Nanobody substitutions against S-ribosylhomocysteine lyase

Our target is the enzyme S-ribosylhomocysteine lyase from Borreliella afzelii. The site we are looking at is a surface of helices and neighboring loops, where hydrophobic side chains lie among charged groups and exposed backbone.

Here is the target sequence: MKKITSFTIDHTKLNPGIYVSRKDTFENVIFTTIDIRIKAPNIEPIIENAAIHTIEHIGATLLRNNEVWAEKIVYFGPMGCRTGFYLIIFGNYESKDLIDLISWLFSEIVNFSEPIPGASHKECGNYKEHNLDMAKYESSKYLQILNNIKEENLKYP

And here is the starting binder, a nanobody: ELQLVESGGGLVQAGGSLTVSCAASGFEIDFYSTGWSRQAPGKERELVAYISSSGEVEYEDTVKGRFTISRDNAKNTLYLQMNSLKPEDTAMYYCARIYGPNGVFAYWGQGTQVTVSG

This is the structural model for those sequences.
């Protein structure tokens, strides 16, 4: 079997940052998959499940209510390795184009003070597994990276 | 440490021109949307002009044609050239990082006062 794009990246050299994982074209529509890499893989502790679940709920809600981007958002969800998130967007983008959006997103999570969206027994498949404090903590650590982005935070090694 | 330091404010007569500057440190200004906001006495702070990381610019309607935002990436400095100044332009002017055209402010400086007399 051929390696998928994600497995061709040297994760031992990957910094936290924003990366274009792939671009796909189907029937003349371009989709951009963004790697929102919060933790340095294999170096930093992974994001705990309750925190990543809370980031997913808040983040998906914020993105689909963003005045500029909402209609372009295809998907926002965690990576299986729990070091980050994938964001899939209608359109042809580079990592640099997403810095404002992703910085905004994690700033909003850090400052979030409402009930976790969609966290009721009826709305959520695992409603007890949430942790807002840890979601904010992980988001604040990532926001420090986002606040001083360099080229090595935007291009795969 | 992120810092935004405004300068170049002062007193100017109506119809005059003035350039305010913002020296940024702790980040590269061409990676982020940046802009100028202002706050007049008794009024809310308003976004005046912004420039996106890709160089796209937008202006508040009342300053279009009179104000020009620009940046010098080598000096890590943002500028606002203000022409045909009116007394209504009197305000404290703030350099800011923003999260795009929505105008949500991330960081801003101490401001520089612009006073238009006449």

Residues are numbered sequentially along each chain, without an antibody numbering scheme. Every structure and binding change here comes from a computer model's view of the interface, not from measurement.

At the start, the binder's CDR1 loop places Asp30, Phe31, Tyr32 and Ser33 against target Lys96, Ile99, Asp100 and the stretch from Leu146 to Glu151. In CDR3, Tyr99 and Val104 rest on target Trp104, while Arg97 and Tyr107 hydrogen-bond to target Asn147. Each mutant is made from, and compared with, the best design so far, which we call the baseline.

1. We begin with D30S in CDR1 and F105Y in CDR3, and predicted binding is slightly stronger. Binder Asp30 has a salt bridge and a backbone hydrogen bond to target Lys96, and serine keeps neither. Position 105 makes no lasting contact with either ring, and binder Arg97 loses its bond to the backbone of target Asn147. These contacts do not explain the gain, but both substitutions enter the baseline.

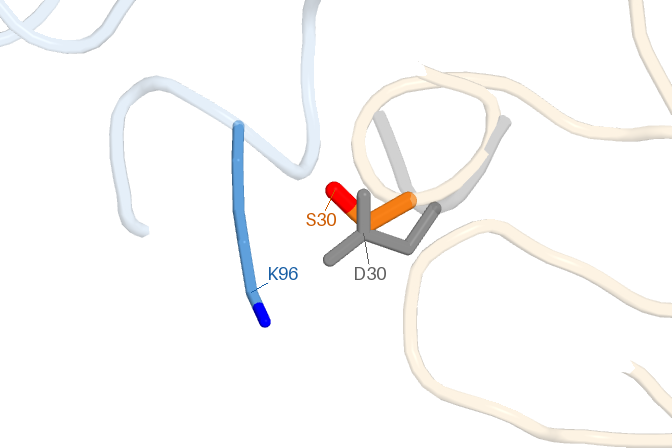
D30S is shown beside target Lys96, with the old side chain in gray, the new one in orange and the target in blue. Each close-up shows one of several predicted models, with close polar atoms joined by dashes; some don't hold up in repeat predictions, and the text doesn't count them.

2. This mutant pairs Y32V in CDR1 with Y99M in CDR3 and is predicted to be severely damaging. In the baseline, binder Tyr32 lies against target Ile99, Asn147 and Ile149 and hydrogen-bonds to the backbone from Leu146 through Ile149. Binder Tyr99 covers target Ser103, Trp104 and Ser107, with a hydrogen bond to the last. The mutant cannot be placed reliably, so we have no new contacts to inspect. Losing the rings and their hydroxyls is a plausible cause, though we cannot divide the blame between positions. The baseline stands.

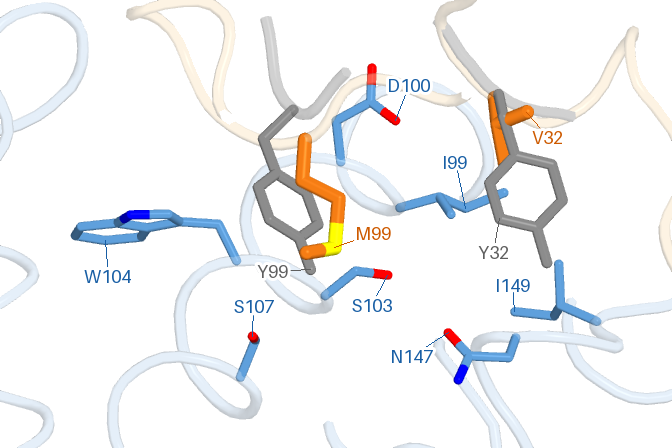
Y32V and Y99M are shown with target residues including Ile99, Trp104, Ser107 and Ile149.

3. F27Y and E28Y, both in CDR1, are predicted to be tolerated, with essentially no change. Either ring at position 27 only grazes target Asn147 and Asn148. Binder Glu28 also just brushes Asn148, whereas Tyr28 leans on target Lys150. Elsewhere, binder Tyr32 and Ser53 gain packing, but binder Arg71 comes near the similarly charged target Lys96, and binder Tyr99 loses its bond to target Ser107. The gains and losses may cancel, and neither substitution is kept.

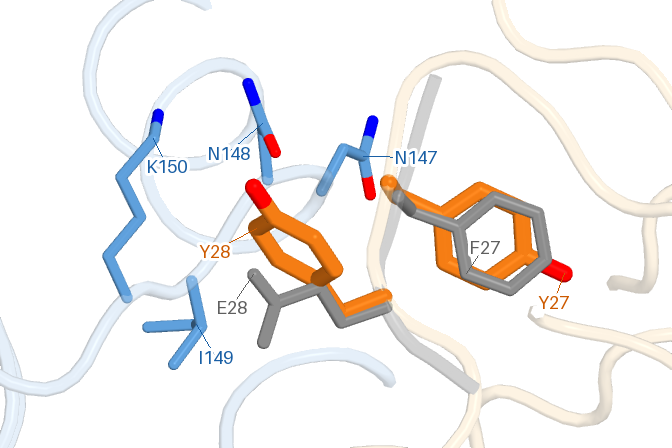
F27Y and E28Y appear alongside target Asn147, Asn148, Ile149 and Lys150.

4. With F31L in CDR1 and N102R in CDR3, predicted binding is much weaker. Binder Phe31 nestles among target Ile99, Ile149, Lys150, Glu151 and Leu154, while the smaller leucine only skims Ile99, Asp100 and Ile149. At binder position 102, a hydrogen bond to target Glu67 becomes a salt bridge with packing. Other CDR3 contacts appear, but binder Tyr32 and Tyr99 lose some hydrogen bonding. One reading is that the new contacts cannot repay the loss of a broad ring on a hydrophobic patch. We keep the baseline.

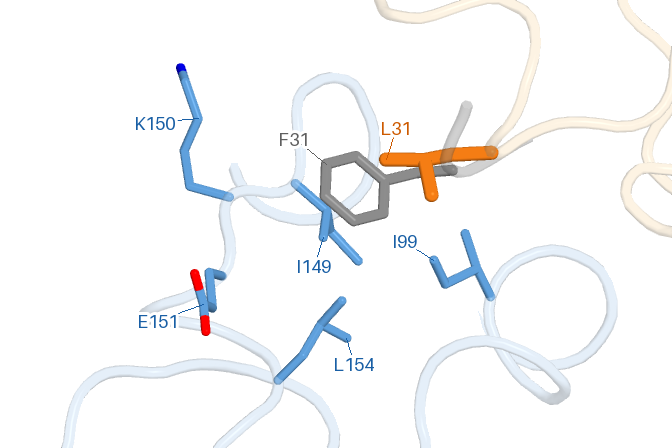
F31L is drawn with target Ile99, Ile149, Lys150, Glu151 and Leu154.

5. Next come I29L in CDR1 and N102Y in CDR3, which are expected to enhance affinity slightly. Position 29 has no persistent contact before or after. Binder Tyr102 gives up asparagine's bond to target Glu67, settles against Val68 and Trp104, and hydrogen-bonds to Trp69. The backbone of binder Gly26 also gains a bond to target Asn148. A ring with a polar tip seems suited to these largely nonpolar neighbors, although I29L may contribute indirectly. Both substitutions carry forward.

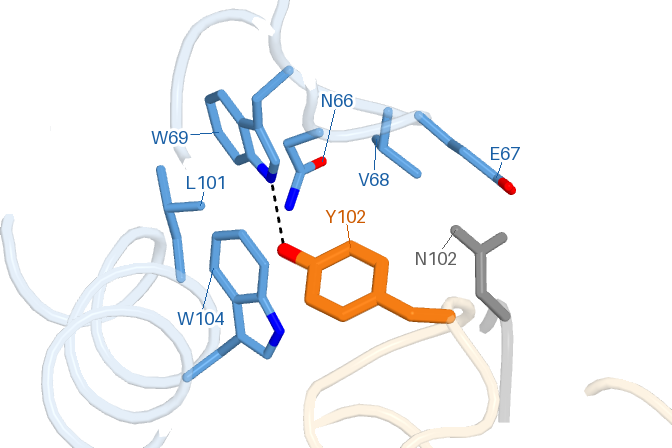
N102Y is shown among target residues including Glu67, Val68, Trp69 and Trp104.

6. Combining F31L with Y102F is expected to reduce affinity. Of binder Phe31's broad packing, leucine retains only target Ile149, a residue against which binder Tyr32 no longer packs. Binder Phe102 still lies on target Val68 and Trp104, but without a hydroxyl it loses the bond to Trp69. Either loss could matter, and added packing of binder Val104 on Trp104 apparently does not compensate. The mutant is set aside.

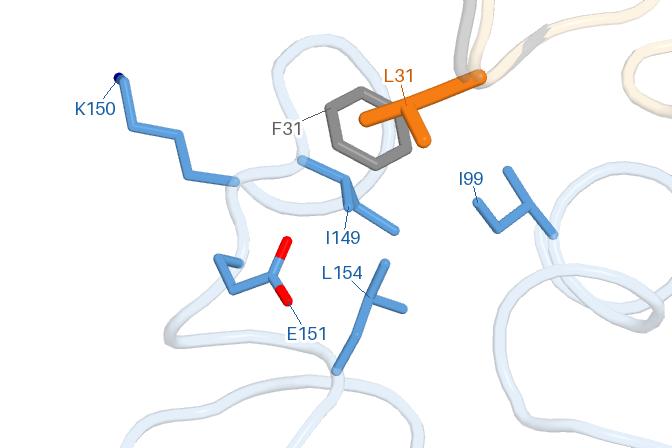
The view shows F31L near target Ile99, Ile149, Lys150, Glu151 and Leu154.

7. For Y32F in CDR1 together with Y99H in CDR3, predicted binding is far weaker. No trustworthy arrangement of the complex emerges. Phenylalanine preserves the ring of binder Tyr32 but lacks the hydroxyl that can bond to the target backbone around Asn147. Histidine offers a smaller, more polar ring where binder Tyr99 covers target Ser103, Trp104 and Ser107. Aromatic character alone therefore seems insufficient at one or both positions, and the tyrosines stay.

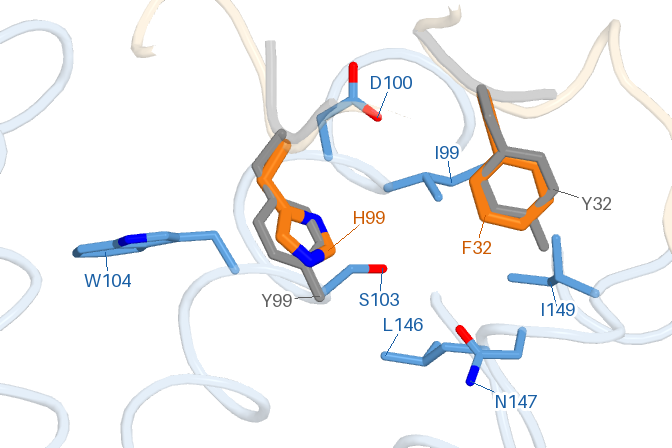
Y32F and Y99H appear with target residues including Ile99, Ser103, Trp104, Leu146 and Asn147.

8. Now F31L comes with V104N in CDR3, a pair predicted to be highly damaging. In the baseline, binder Phe31 spans the patch around target Ile99, Ile149 and Leu154, while binder Val104 hardly reaches target Trp104. That makes the lost ring the likelier cause, but the mutant's placement is too uncertain for its contacts to tell us. Neither substitution is adopted.

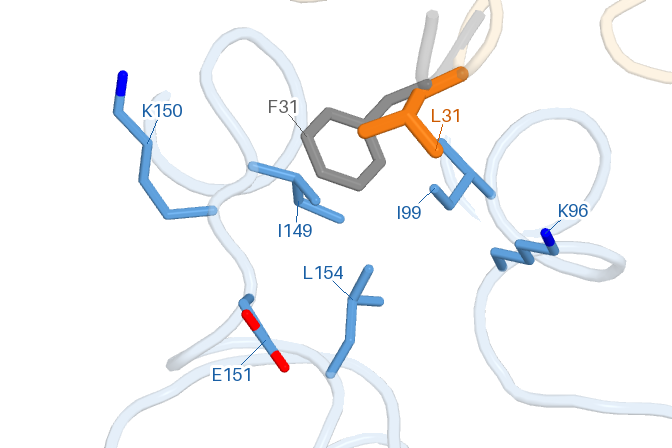
F31L is seen with target residues including Lys96, Ile99, Ile149 and Leu154.

9. Putting F31L with I98V in CDR3 is expected to reduce affinity sharply. Binder Leu31 keeps packing only against target Ile99, and either side chain at position 98 merely brushes target Asp100. Binder Arg97 and Val104 gain contacts, but Gly26 loses its bond to target Asn148, and Tyr32 its bonds to the backbone of Asn147 and Asn148. The ring at 31 may therefore help seat the rest of CDR1. The baseline is unchanged.

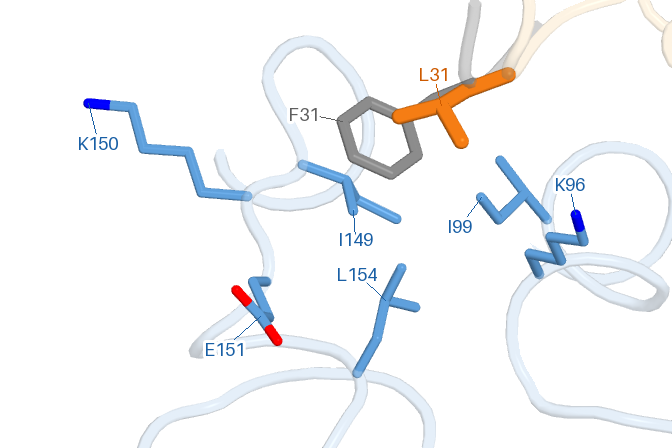
Target Lys96, Ile99, Ile149, Lys150, Glu151 and Leu154 are drawn around F31L.

10. This mutant carries E56T in CDR2 with I98V and Y107S in CDR3, and it is predicted to be slightly advantageous. Binder position 56 makes no stable contact in either form. Nor does position 107, whose initial hold on target Asn147 is already absent from the baseline. Binder Val98 grazes target Asp100 just as isoleucine does, so the contacts leave the gain unexplained. All three substitutions are kept, and seeing I98V accepted here points toward F31L as the trouble in mutant 9.

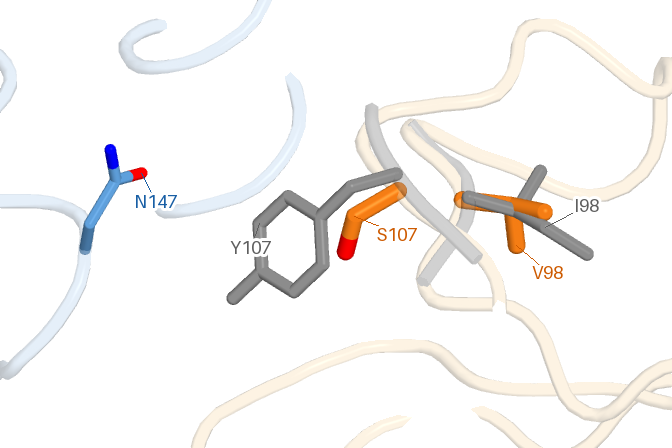
I98V and Y107S are shown with target Asn147.

11. With Y99W and G100N, both in CDR3, predicted binding is about the same. Binder Trp99 preserves tyrosine's packing on target Ser103, Trp104 and Ser107 and extends it to Asp100. Binder Asn100 reaches target Val68, where glycine has no regular contact. Meanwhile, binder Tyr32 loses packing on target Asn147 and Ile149. This helix face seems to accept another large ring, but the pair brings no net benefit and is not retained.

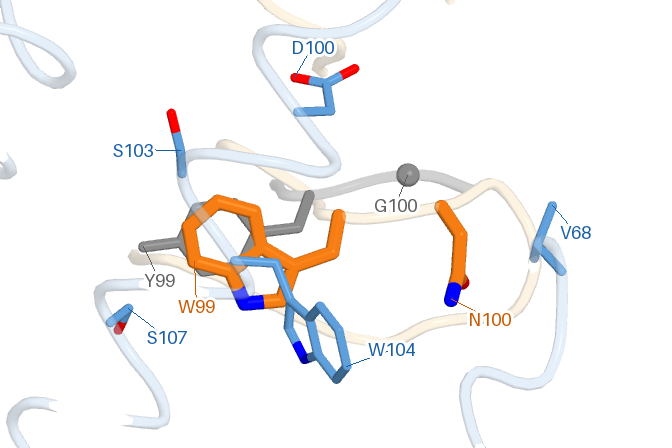
Y99W and G100N are drawn with target Val68, Asp100, Ser103, Trp104 and Ser107.

12. E28I in CDR1 and G100N in CDR3 together are expected to enhance affinity. Neither original residue holds a consistent contact. Binder Ile28 now lightly touches target Asn148, Ile149 and Lys150, and binder Asn100 just reaches target Val68. Such faint contacts explain little, though extra nonpolar surface at the rim, or a stiffer loop without glycine, might help. Neither substitution is tested alone, and both join the baseline.

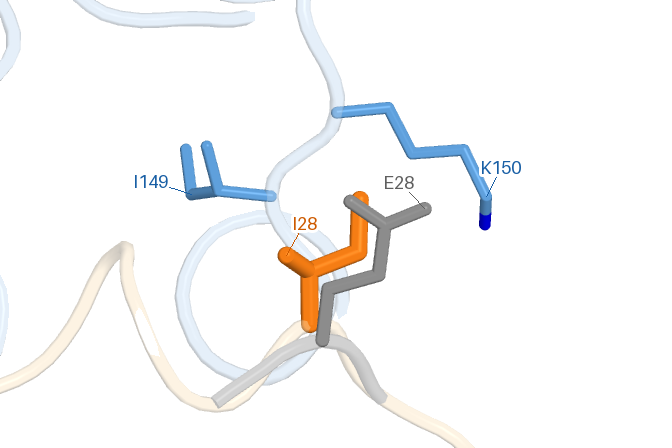
E28I appears beside target Ile149 and Lys150.

13. When F31L is paired with V104S in CDR3, predicted binding is weaker. Binder Leu31 holds target Ile99, Ile149 and Leu154 but loses phenylalanine's reach to Lys96, Lys150 and Glu151. Binder Ser104, like valine, scarcely meets target Trp104. Binder Leu2, Gly26 and Phe27 also lose contacts with target Asn147 or Asn148, again suggesting that the ring supports its neighbors. We stay with the baseline.

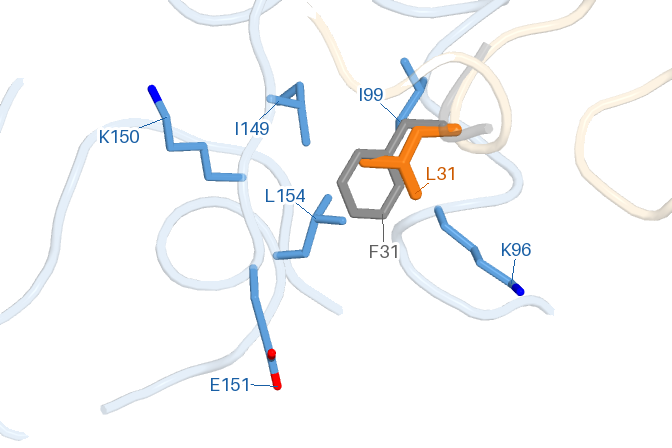
F31L is displayed with target residues including Lys96, Ile99, Lys150 and Glu151.

14. I28Y in CDR1 with R97N in CDR3 is predicted to be very damaging. Binder Ile28 only skirts the target, whereas Arg97 hydrogen-bonds to target Ser103 and Asn147, linking separate parts of the site. Asparagine is probably too short to do that. Tyrosine at 28 is tolerated in mutant 3, so suspicion falls on R97N, although the background differs and this complex cannot be modelled with confidence. Both substitutions are dropped.

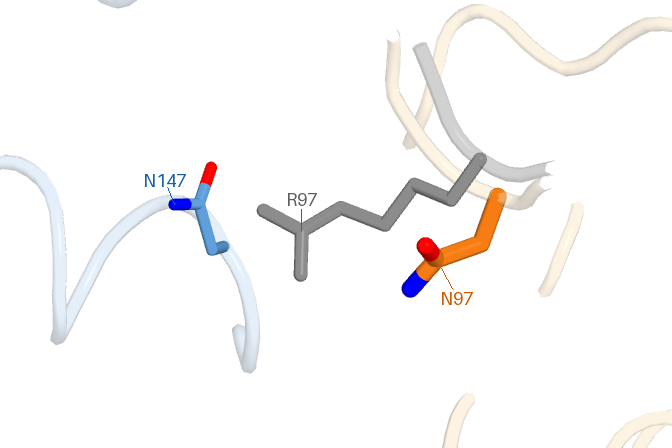
R97N is shown near target Asn147, with the old binder laid onto the new pose.

The best design overall is mutant 12, which carries E28I, I29L, D30S, E56T, I98V, G100N, N102Y, F105Y and Y107S. Its predicted binding is much stronger than that of the starting nanobody, and its interface is modelled with confidence.

Here is its sequence: ELQLVESGGGLVQAGGSLTVSCAASGFILSFYSTGWSRQAPGKERELVAYISSSGTVEYEDTVKGRFTISRDNAKNTLYLQMNSLKPEDTAMYYCARVYNPYGVYASWGQGTQVTVSG

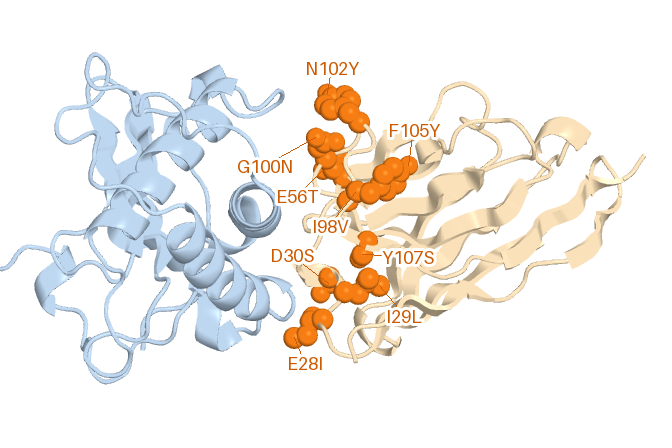
The whole final complex shows the target in pale blue and the binder in pale orange, with side chains that differ from the start as orange spheres.

So what does this target want? In CDR1, the predictions favor phenylalanine at 31 on the patch around target Ile99, Ile149 and Leu154, and tyrosine at 32 along the target backbone from Leu146 to Ile149. Binder Ser33, never varied, hydrogen-bonds to target Asp100, while binder Leu2, Gly26 and Phe27 line target Asn147 and Asn148. In CDR3, they favor a long hydrogen-bond donor, arginine, at 97, a large ring such as tyrosine or tryptophan at 99 against target Trp104, and tyrosine at 102 beside target Val68. At the rim, binder Ile28 and Asn100 are favored as a pair, and the salt bridge to target Lys96 appears dispensable.

The predictions argue against leucine at 31, which fares poorly with every partner tried, against exchanging both Tyr32 and Tyr99 for smaller side chains, and probably against shortening Arg97. Since the substitutions always come in groups, each preference for a single position remains an inference.